# Designing an antibody against a Streptomyces alpha/beta hydrolase

The target is an alpha/beta hydrolase family protein from Streptomyces: MTAGLVGVVLWQNSYDMDEQRVSIRHGGHTLHGVLAVPRDGRQRHGLVVYVHGDGPVDATHDDGYKPMWETNARAGYASLSWDKPGVAGAPGNWLDQSMDDRADEAAAAIAWARARPDIDGDRIGLWGASQAGWVLP

The starting antibody Fv, with heavy (HC) and light (LC) chains each numbered sequentially, is: VH: EVQLLESGGGLVQPGGSLRLSCAASGFTFNNGFFSWVRQAPGKGLEWVSAIDGLSSKTYYADSVKGRFTISRDNSKNTLYLQMNSLRAEDTAVYYCAKELDYQPYFQFWGQGTLVTVSS VL: DIQMTQSPSSLSASVGDRVTITCRASQSINYALNWYQQKPGKAPKLLIYAADNLASGVPSRFSGSGSGTDFTLTISSLQPEDFATYYCQQGDNNPLTFGQGTKVEIK

Predicted structure:
Amino acid sequence: MTAGLVGVVLWQNSYDMDEQRVSIRHGGHTLHGVLAVPRDGRQRHGLVVYVHGDGPVDATHDDGYKPMWETNARAGYASLSWDKPGVAGAPGNWLDQSMDDRADEAAAAIAWARARPDIDGDRIGLWGASQAGWVLP
Amino acid sequence: EVQLLESGGGLVQPGGSLRLSCAASGFTFNNGFFSWVRQAPGKGLEWVSAIDGLSSKTYYADSVKGRFTISRDNSKNTLYLQMNSLRAEDTAVYYCAKELDYQPYFQFWGQGTLVTVSS
Amino acid sequence: DIQMTQSPSSLSASVGDRVTITCRASQSINYALNWYQQKPGKAPKLLIYAADNLASGVPSRFSGSGSGTDFTLTISSLQPEDFATYYCQQGDNNPLTFGQGTKVEIK
């Protein structure tokens, strides 16, 4: 019983994707994030950028995003998100962000992603609580 | 191949002005951060100023705010540092440095240009 | 401003020695810590970025570790070309700041 329960917990916390710490330079500070990359042997992937809803949300939404990221990885897409200001040790305060500030962060993240050799810059989509969608060129 | 080449250093009196130039080649000047970093003789490195290639927003160390102005001219692919109200403590080798595409590290550096502020 | 404190300020070592240089940030900088090598009369050269990533063309005897406030640069077997000054630099927040440097000298 006990050994079986531990096995189930470990299995549920193991995802079929490669998670990388990433740093994105924006404004006067650095966004600290996670890029989840498919384990499919491809050299370049499309990308979904996760834009948080309201509240103090870290890069993985306390790992709540990872099941969605794994689904995207199995479909050949990488996933990216980052800590809101003042969350998980990130500088600043998310309560002080305007909608323009959040848009500027997303634009910086997209520019960063397009510079990477392992991301197909023509296949970047955005996901959000009220703005979920894909951007195909 | 990225190349950065500073010019415009020299001897200037306290209270004077000088403009440094940094000619860039081998990249598109609309991505990432471009910075000036200085090093006083026998001392360590000090970040001076940066400009964001996308937004054109500028940033300054407190020691130079109000006296120095970073700018760029995309048609000449050149970064500038206008230095006014110069002081003896501004004496340094000034490096032009490029942050790689929104990644917070200085991958590319010029050779430096010496600014000496002395009576 | 984030202060970066390197230790030691200088050291003497022989070829083949293992060298360890530490860097402490005055507040957490996550993994945004970079290491540079500088030889006299030359511009700095990036060695390590984001705490533990080896820059292109840098020998594997260089390594970095740490997160938060405490970081380490290690040279596993010092070579003659490694006698230089080493700087850490935080990339987390403006103003970007450097440690005071560590001069590695031949013994």
């Amino acid at each position: 019983m006990t050994a079986g329960l531990v096995g189930v917990v470990l299995w549920q916390n193991s995802y079929d994707m490669d998670e990388q710490r990433v740093s994105i330079r924006h404004g006067g500070h650095t966004l600290h994030g996670v890029l989840a990359v498919p384990r499919d042997g491809r050299q370049r992937h499309g990308l979904v950028v996760y834009v948080h809803g309201d509240g103090p949300v870290d890069a993985t939404h306390d790992d709540g995003y990872k099941p969605m990221w794994e689904t995207n990885a199995r479909a050949g897409y990488a996933s990216l998100s980052w800590d809101k200001p003042g969350v998980a040790g990130a500088p600043g305060n998310w309560l002080d962000q305007s909608m323009d500030d959040r848009a500027d962060e997303a634009a910086a993240a997209i520019a960063w992603a397009r510079a990477r050799p392992d991301i197909d810059g023509d296949r970047i989509g955005l996901w959000g609580a009220s703005q979920a969608g894909w951007v195909l060129p | 191949e990225v190349q950065l080449l500073e010019s415009g250093g020299g001897l200037v009196q306290p209270g004077g002005s000088l403009r440094l130039s940094c000619a860039a080649s081998g990249f598109t000047f609309n991505n990432g951060f471009f910075s000036w970093v200085r090093q006083a003789p026998g001392k360590g490195l000090e970040w001076v100023s940066a400009i964001d290639g996308l937004s054109s927003k500028t940033y300054y160390a407190d020691s130079v705010k109000g006296r120095f102005t970073i700018s760029r001219d995309n048609s000449k692919n050149t970064l500038y540092l206008q230095m006014n109200s110069l002081r003896a403590e501004d004496t340094a080798v000034y490096y032009c440095a490029k942050e790689l595409d929104y990644q917070p590290y200085f991958q590319f550096w010029g050779q430096g240009t010496l600014v000496t502020v002395s009576s | 401003d984030i202060q970066m404190t390197q230790s030691p300020s200088s050291l003497s070592a022989s070829v083949g020695d293992r060298v360890t240089i530490t860097c402490r940030a005055s507040q957490s900088i996550n993994y945004a810590l970079n290491w540079y090598q500088q030889k006299p009369g030359k511009a700095p050269k990036l060695l390590i970025y984001a705490a533990d990533n080896l820059a292109s063309g840098v020998p594997s005897r260089f390594s970095g570790s740490g997160s938060g406030t405490d970081f380490t640069l290690t040279i596993s077997s010092l070579q003659p070309e490694d006698f230089a000054t080493y700087y850490c630099q935080q990339g987390d927040n403006n103003p970007l700041t450097f440690g005071q440097g560590t001069k590695v000298e031949i013994k």

All structures and outcomes here are computational predictions, untested by experiment.

## Around target Arg25 and His32

The first design makes HC Y102T in CDR-H3. Tyr102 forms a backbone hydrogen bond with target Arg25 and lies against Arg25, Ala111 and Trp112. With Y102T in place, the modelled binder appears to fall far short of the starting antibody, which stays the template, the best design so far. No reliable bound arrangement emerges. Threonine is probably too short to bridge the target's strand and helix.

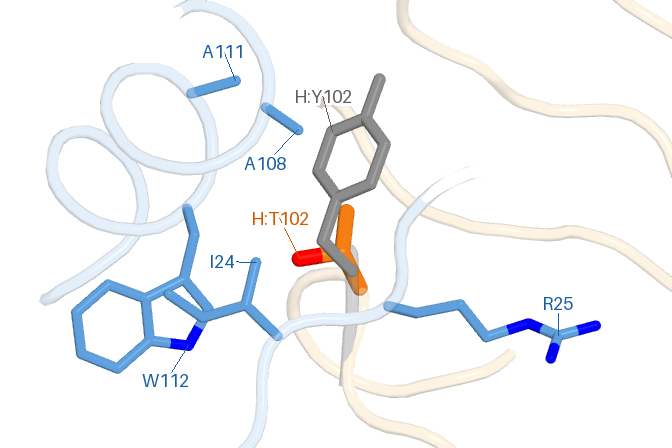
HC Y102T near target Arg25, Ala111 and Trp112, with the old side chain gray, the new one orange and target residues blue. These views use one predicted model apiece and draw its polar contacts as dashes; the description keeps to bonds found in a majority of the models.

LC I29V alters a CDR-L1 residue that only grazes target His32. In silico, I29V should leave affinity about the same, and it is not kept. Valine also grazes His32, so the missing carbon presumably contributes little.

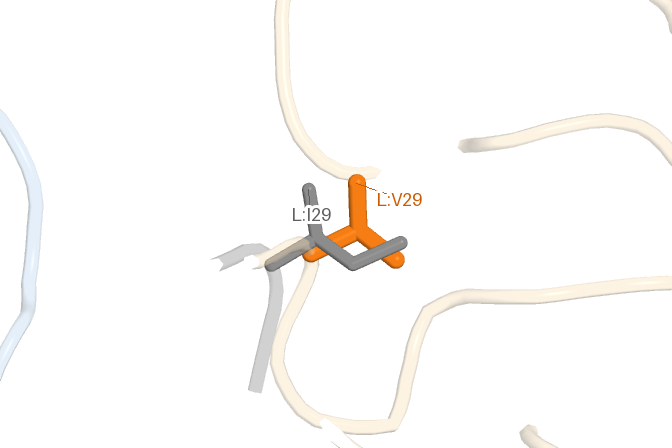
LC I29V, with no target residue close enough to draw.

HC Y59K comes with LC D92A. Tyr59 rests on target Gly27, while Asp92 in CDR-L3 bonds backbone to backbone with target Thr30 and hydrogen-bonds to His32. The predicted change in binding is a large decrease. The antibody cannot be placed with confidence, and either substitution could be responsible.

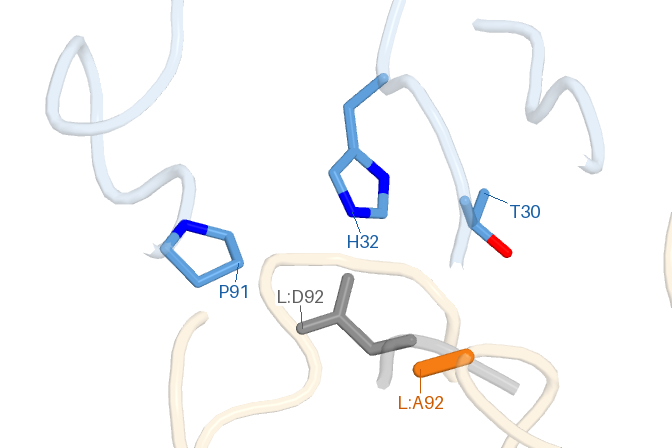
LC D92A beside target Thr30, His32 and Pro91.

HC Y102D replaces the ring lying against target Arg25, Ala111 and Trp112 with an acid. With Y102D in place, the binder is predicted to underperform the template badly, and its placement is uncertain. Possible attraction to the arginine does not seem to compensate for losing a broad aromatic surface.

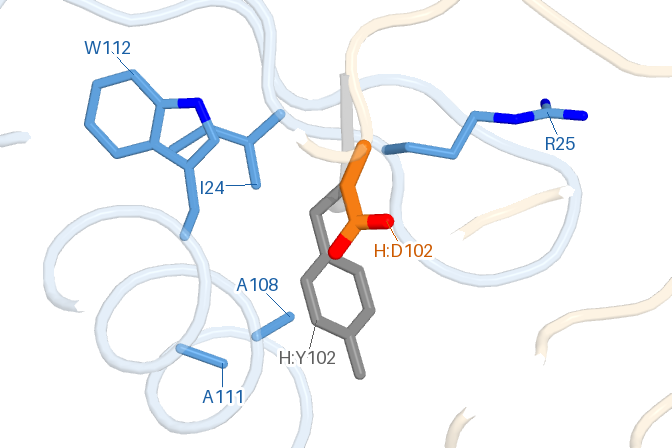
HC Y102D near target Arg25, Ala111 and Trp112.

HC E99W exchanges a CDR-H3 glutamate that sits against target Arg25 and forms a salt bridge with it. In silico, E99W should lower affinity sharply, and no dependable complex results. Tryptophan cannot balance the arginine's charge, and its bulk may also crowd the site.

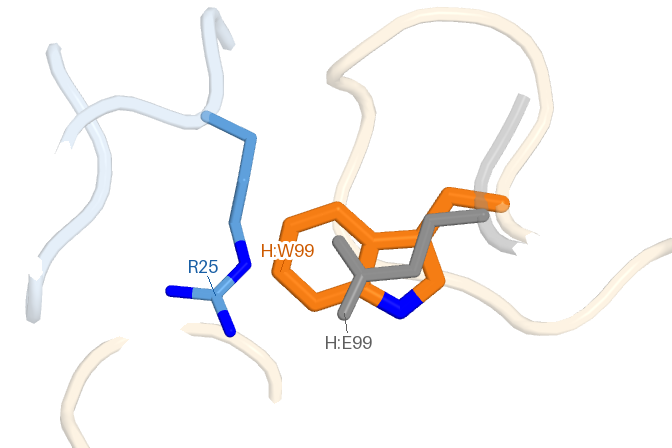
HC E99W laid onto the template's pose, beside target Arg25.

## The light chain at target Thr30 and His32

LC I29Q and D92Q change the residue grazing target His32 and the one bonded to Thr30 and His32. The expected change in binding is essentially none, so the template stands. Gln29 remains marginal. Gln92 preserves the hydrogen bonds, adds another to the Thr30 backbone and leans on target His32 and Pro91, while LC Asn93 loses Pro91. This suggests that position 92 can do without a negative charge.

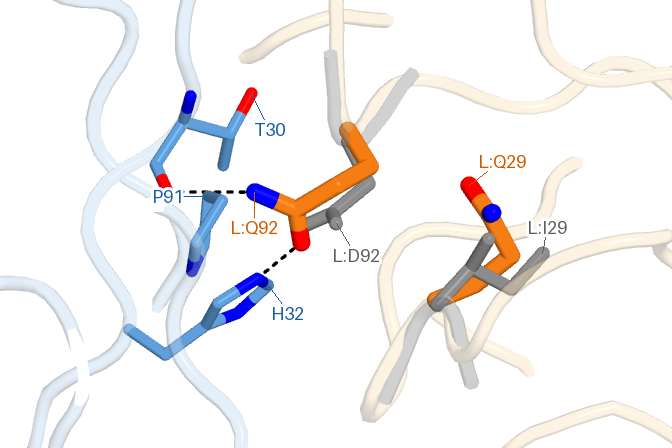
LC D92Q and I29Q with target Thr30, His32 and Pro91.

LC N30F and A32F put aromatic rings into CDR-L1, where Asn30 rests on target His32 and Ala32 hardly reaches it. With both in place, the binder is predicted to underperform the template. Phe30 meets target His32 and Gly89, and Phe32 meets Ser23, Thr30 and His32, but LC Asp52 loses its salt bridge to target Arg21. The added bulk may shift the light chain, though neither ring can be singled out.

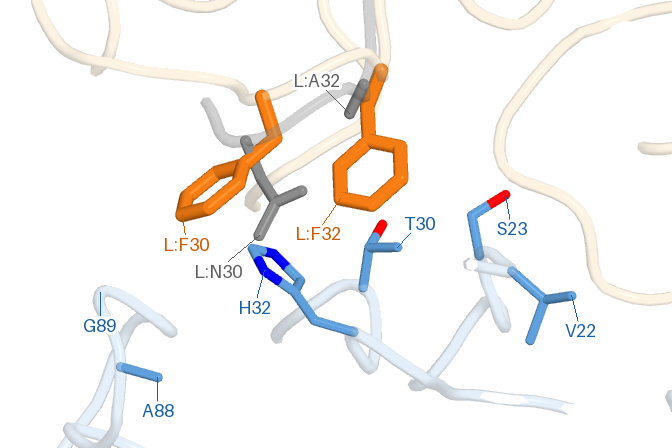
LC A32F and N30F near target Ser23, Thr30, His32 and Gly89.

LC A32V modestly enlarges that same alanine at the fringe of target His32. In silico, A32V should raise affinity, and this design becomes the template. Val32 settles against target Thr30, probably filling a small gap with nonpolar surface.

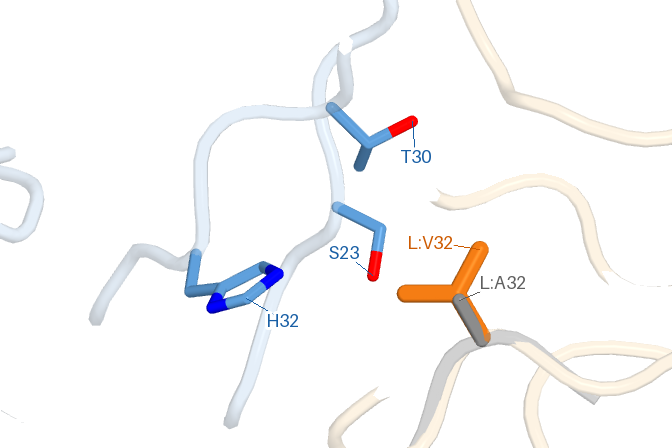
LC A32V beside target Ser23, Thr30 and His32.

LC D92G removes the side chain from the residue bonded to target Thr30 and His32. The computed effect on binding is a large decrease. Gly92 retains the backbone bond to Thr30 but loses His32, and HC Tyr102 stops pressing on target Arg25. As the only substitution, it suggests that the His32 bond matters, although glycine may also loosen the loop.

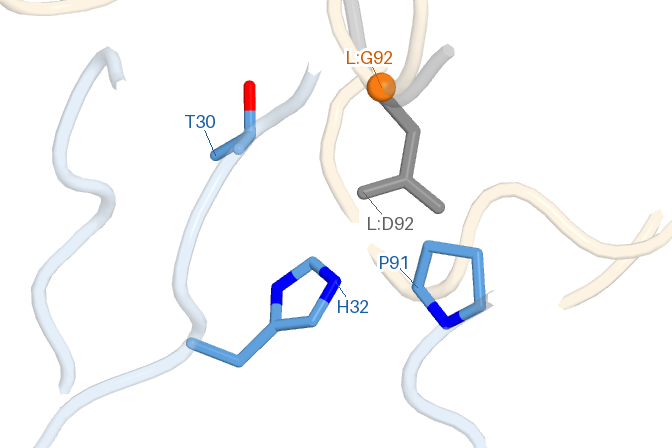
LC D92G beside target Thr30, His32 and Pro91.

## The target's loops and flanking strands

HC Y59I and LC Y31F replace tyrosines touching target Gly27 and Arg21, respectively. With these in place, the modelled binder appears to match the template, and neither is kept. Ile59 still covers Gly27, and Phe31 spreads over target Arg21, Val22 and Ser23. LC Asp92 gains packing against His32, while LC Asn94 trades its contacts with target Gly28 for a hydrogen bond to the Gly27 backbone. Neither tyrosine hydroxyl seems essential here.

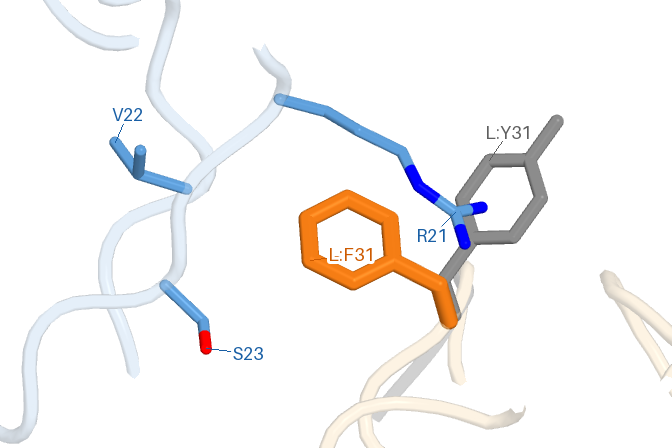
LC Y31F along target Arg21, Val22 and Ser23.

LC D52Q is paired with LC N94S. Asp52 forms the salt bridge to target Arg21, while Asn94 hydrogen-bonds to target Arg25 and lies against Gly28, bonding backbone to backbone. In silico, the pair should leave affinity roughly unchanged, and the template stays. Gln52 has no lasting contact, and Ser94 keeps Gly28 but exchanges Arg25 for a backbone bond to target His29. HC Tyr59 now reaches Gly28 and the LC Gly91 backbone bonds to Arg25, perhaps offsetting the losses.

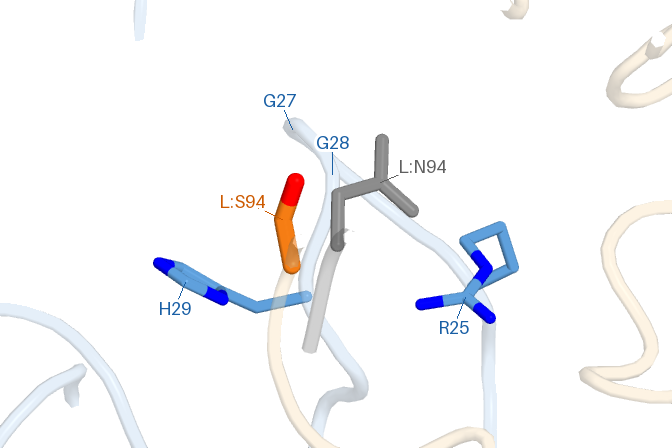
LC N94S near target Arg25, Gly27, Gly28 and His29.

LC N93L puts a hydrophobic side chain where asparagine touches target Pro91. The predicted change in binding is negligible, and the substitution is set aside. Leu93 touches the same proline, suggesting that this contact is insensitive to polarity.

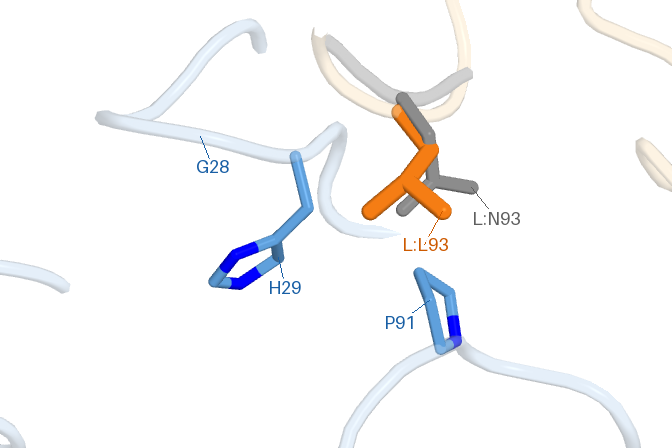
LC N93L near target Gly28, His29 and Pro91.

LC N30I and D92S alter neighbours of target His32: Asn30 rests against it, and Asp92 hydrogen-bonds to it. With both in place, the binder is expected to trail the template by a wide margin. Ile30 contacts target His32 and Gly89, Ser92 holds only the Thr30 backbone, and HC Pro104 loses contact with target Arg25. Serine may be too short to reach His32, though Ile30 could share responsibility.

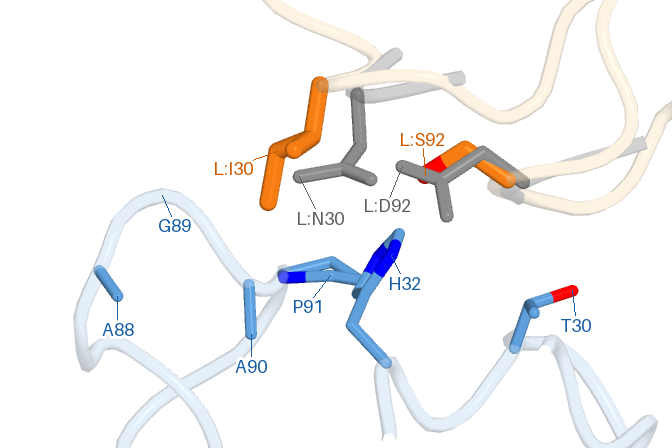
LC D92S and N30I with target Thr30, His32, Gly89 and Pro91.

## Both chains along the Arg21 to His32 hairpin

HC N31T accompanies LC Y31I. HC Asn31 just brushes target Ala111, and LC Tyr31 lies on target Arg21. In silico, the pair should raise affinity, and both join the template. HC Thr31 makes no consistent contact, LC Ile31 stays on Arg21, and the LC Asp52 salt bridge disappears. Isoleucine may suit the arginine's aliphatic stem, but the contacts neither explain the gain nor assign it to one substitution.

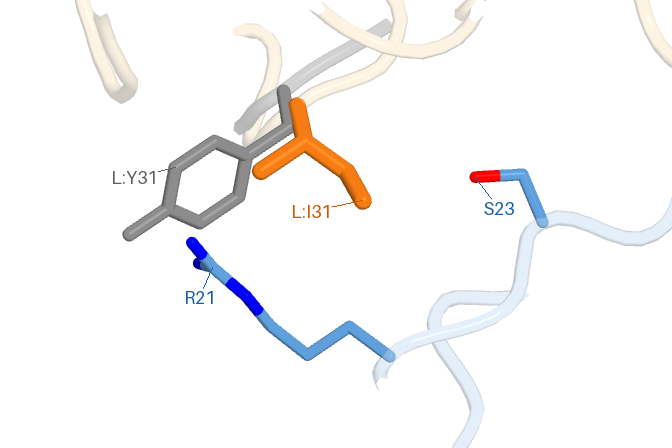
LC Y31I beside target Arg21 and Ser23.

LC G91L and D92S change adjacent residues whose backbones bond to target Thr30, with Asp92 also bonding to and resting on His32. The computed effect on binding is a decrease. The Thr30 bonds survive and Leu91 reaches target Arg25, but HC Pro104 loses Arg25 and Ser92 loses His32. The missing His32 contact is again a plausible cause, though the leucine's effect cannot be separated.

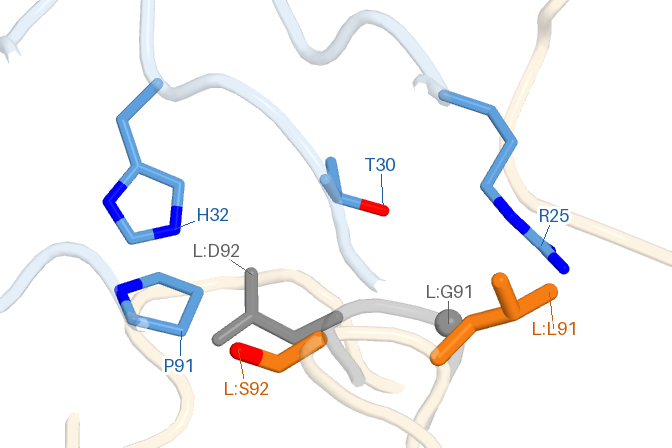
LC D92S and G91L with target Arg25, Thr30, His32 and Pro91.

HC F33L and D52Y change CDR-H1 and CDR-H2. Phe33 covers target Arg25 and Gly27, while HC Asp52 has no stable target contact. With both in place, the binder is predicted to outbind the template, and it takes over that role. Leu33 keeps Arg25, and Tyr52 lies across Arg25, His26 and Gly27. HC Tyr59 gains packing and a hydrogen bond at target Gly28, and the LC Gly91 backbone bonds to Arg25. That arginine loses its packing with HC Tyr102 and Pro104 and its bond to LC Asn94. The smaller leucine may make room for the tyrosine, but neither is tested alone.

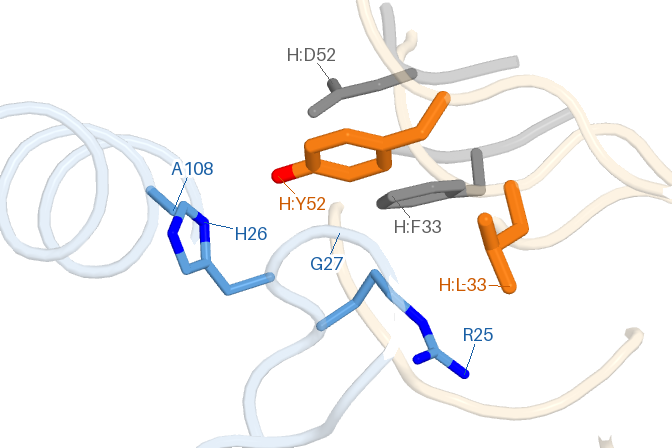
HC F33L and D52Y near target Arg25, His26 and Gly27.

## The interface as a whole

The best design combines HC N31T, F33L and D52Y with LC Y31I and A32V. Its interface is confidently modelled, and it is predicted to bind far better than the starting antibody.

Its sequence is: VH: EVQLLESGGGLVQPGGSLRLSCAASGFTFNTGLFSWVRQAPGKGLEWVSAIYGLSSKTYYADSVKGRFTISRDNSKNTLYLQMNSLRAEDTAVYYCAKELDYQPYFQFWGQGTLVTVSS VL: DIQMTQSPSSLSASVGDRVTITCRASQSINIVLNWYQQKPGKAPKLLIYAADNLASGVPSRFSGSGSGTDFTLTISSLQPEDFATYYCQQGDNNPLTFGQGTKVEIK

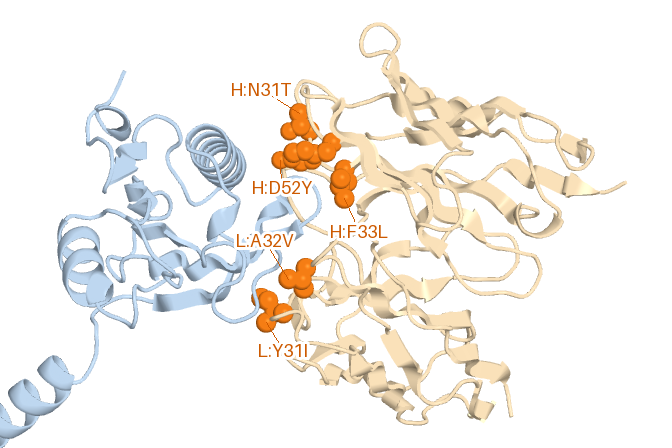
The final complex, with the target pale blue, the binder pale orange and the substituted side chains as orange spheres.

The predictions favor a binder built around target Arg25, with a glutamate at HC 99 to pair with its charge and a tyrosine at HC 102 to bond to its backbone while reaching target Ala111 and Trp112. Leucine at HC 33 together with tyrosine at HC 52 suits the stretch from Arg25 to Gly27.

On the light chain, they favor CDR-L3 backbone bonds to target Thr30, a compact valine at LC 32, and a side chain at LC 92 that can hydrogen-bond to target His32, such as aspartate or glutamine. Isoleucine at LC 31 is favored alongside threonine at HC 31. LC 29 and 93 look tolerant, and the salt bridge to target Arg21 looks dispensable. The predictions argue against small polar residues at HC 102, tryptophan at HC 99, very short side chains at LC 92 and paired phenylalanines at LC 30 and 32.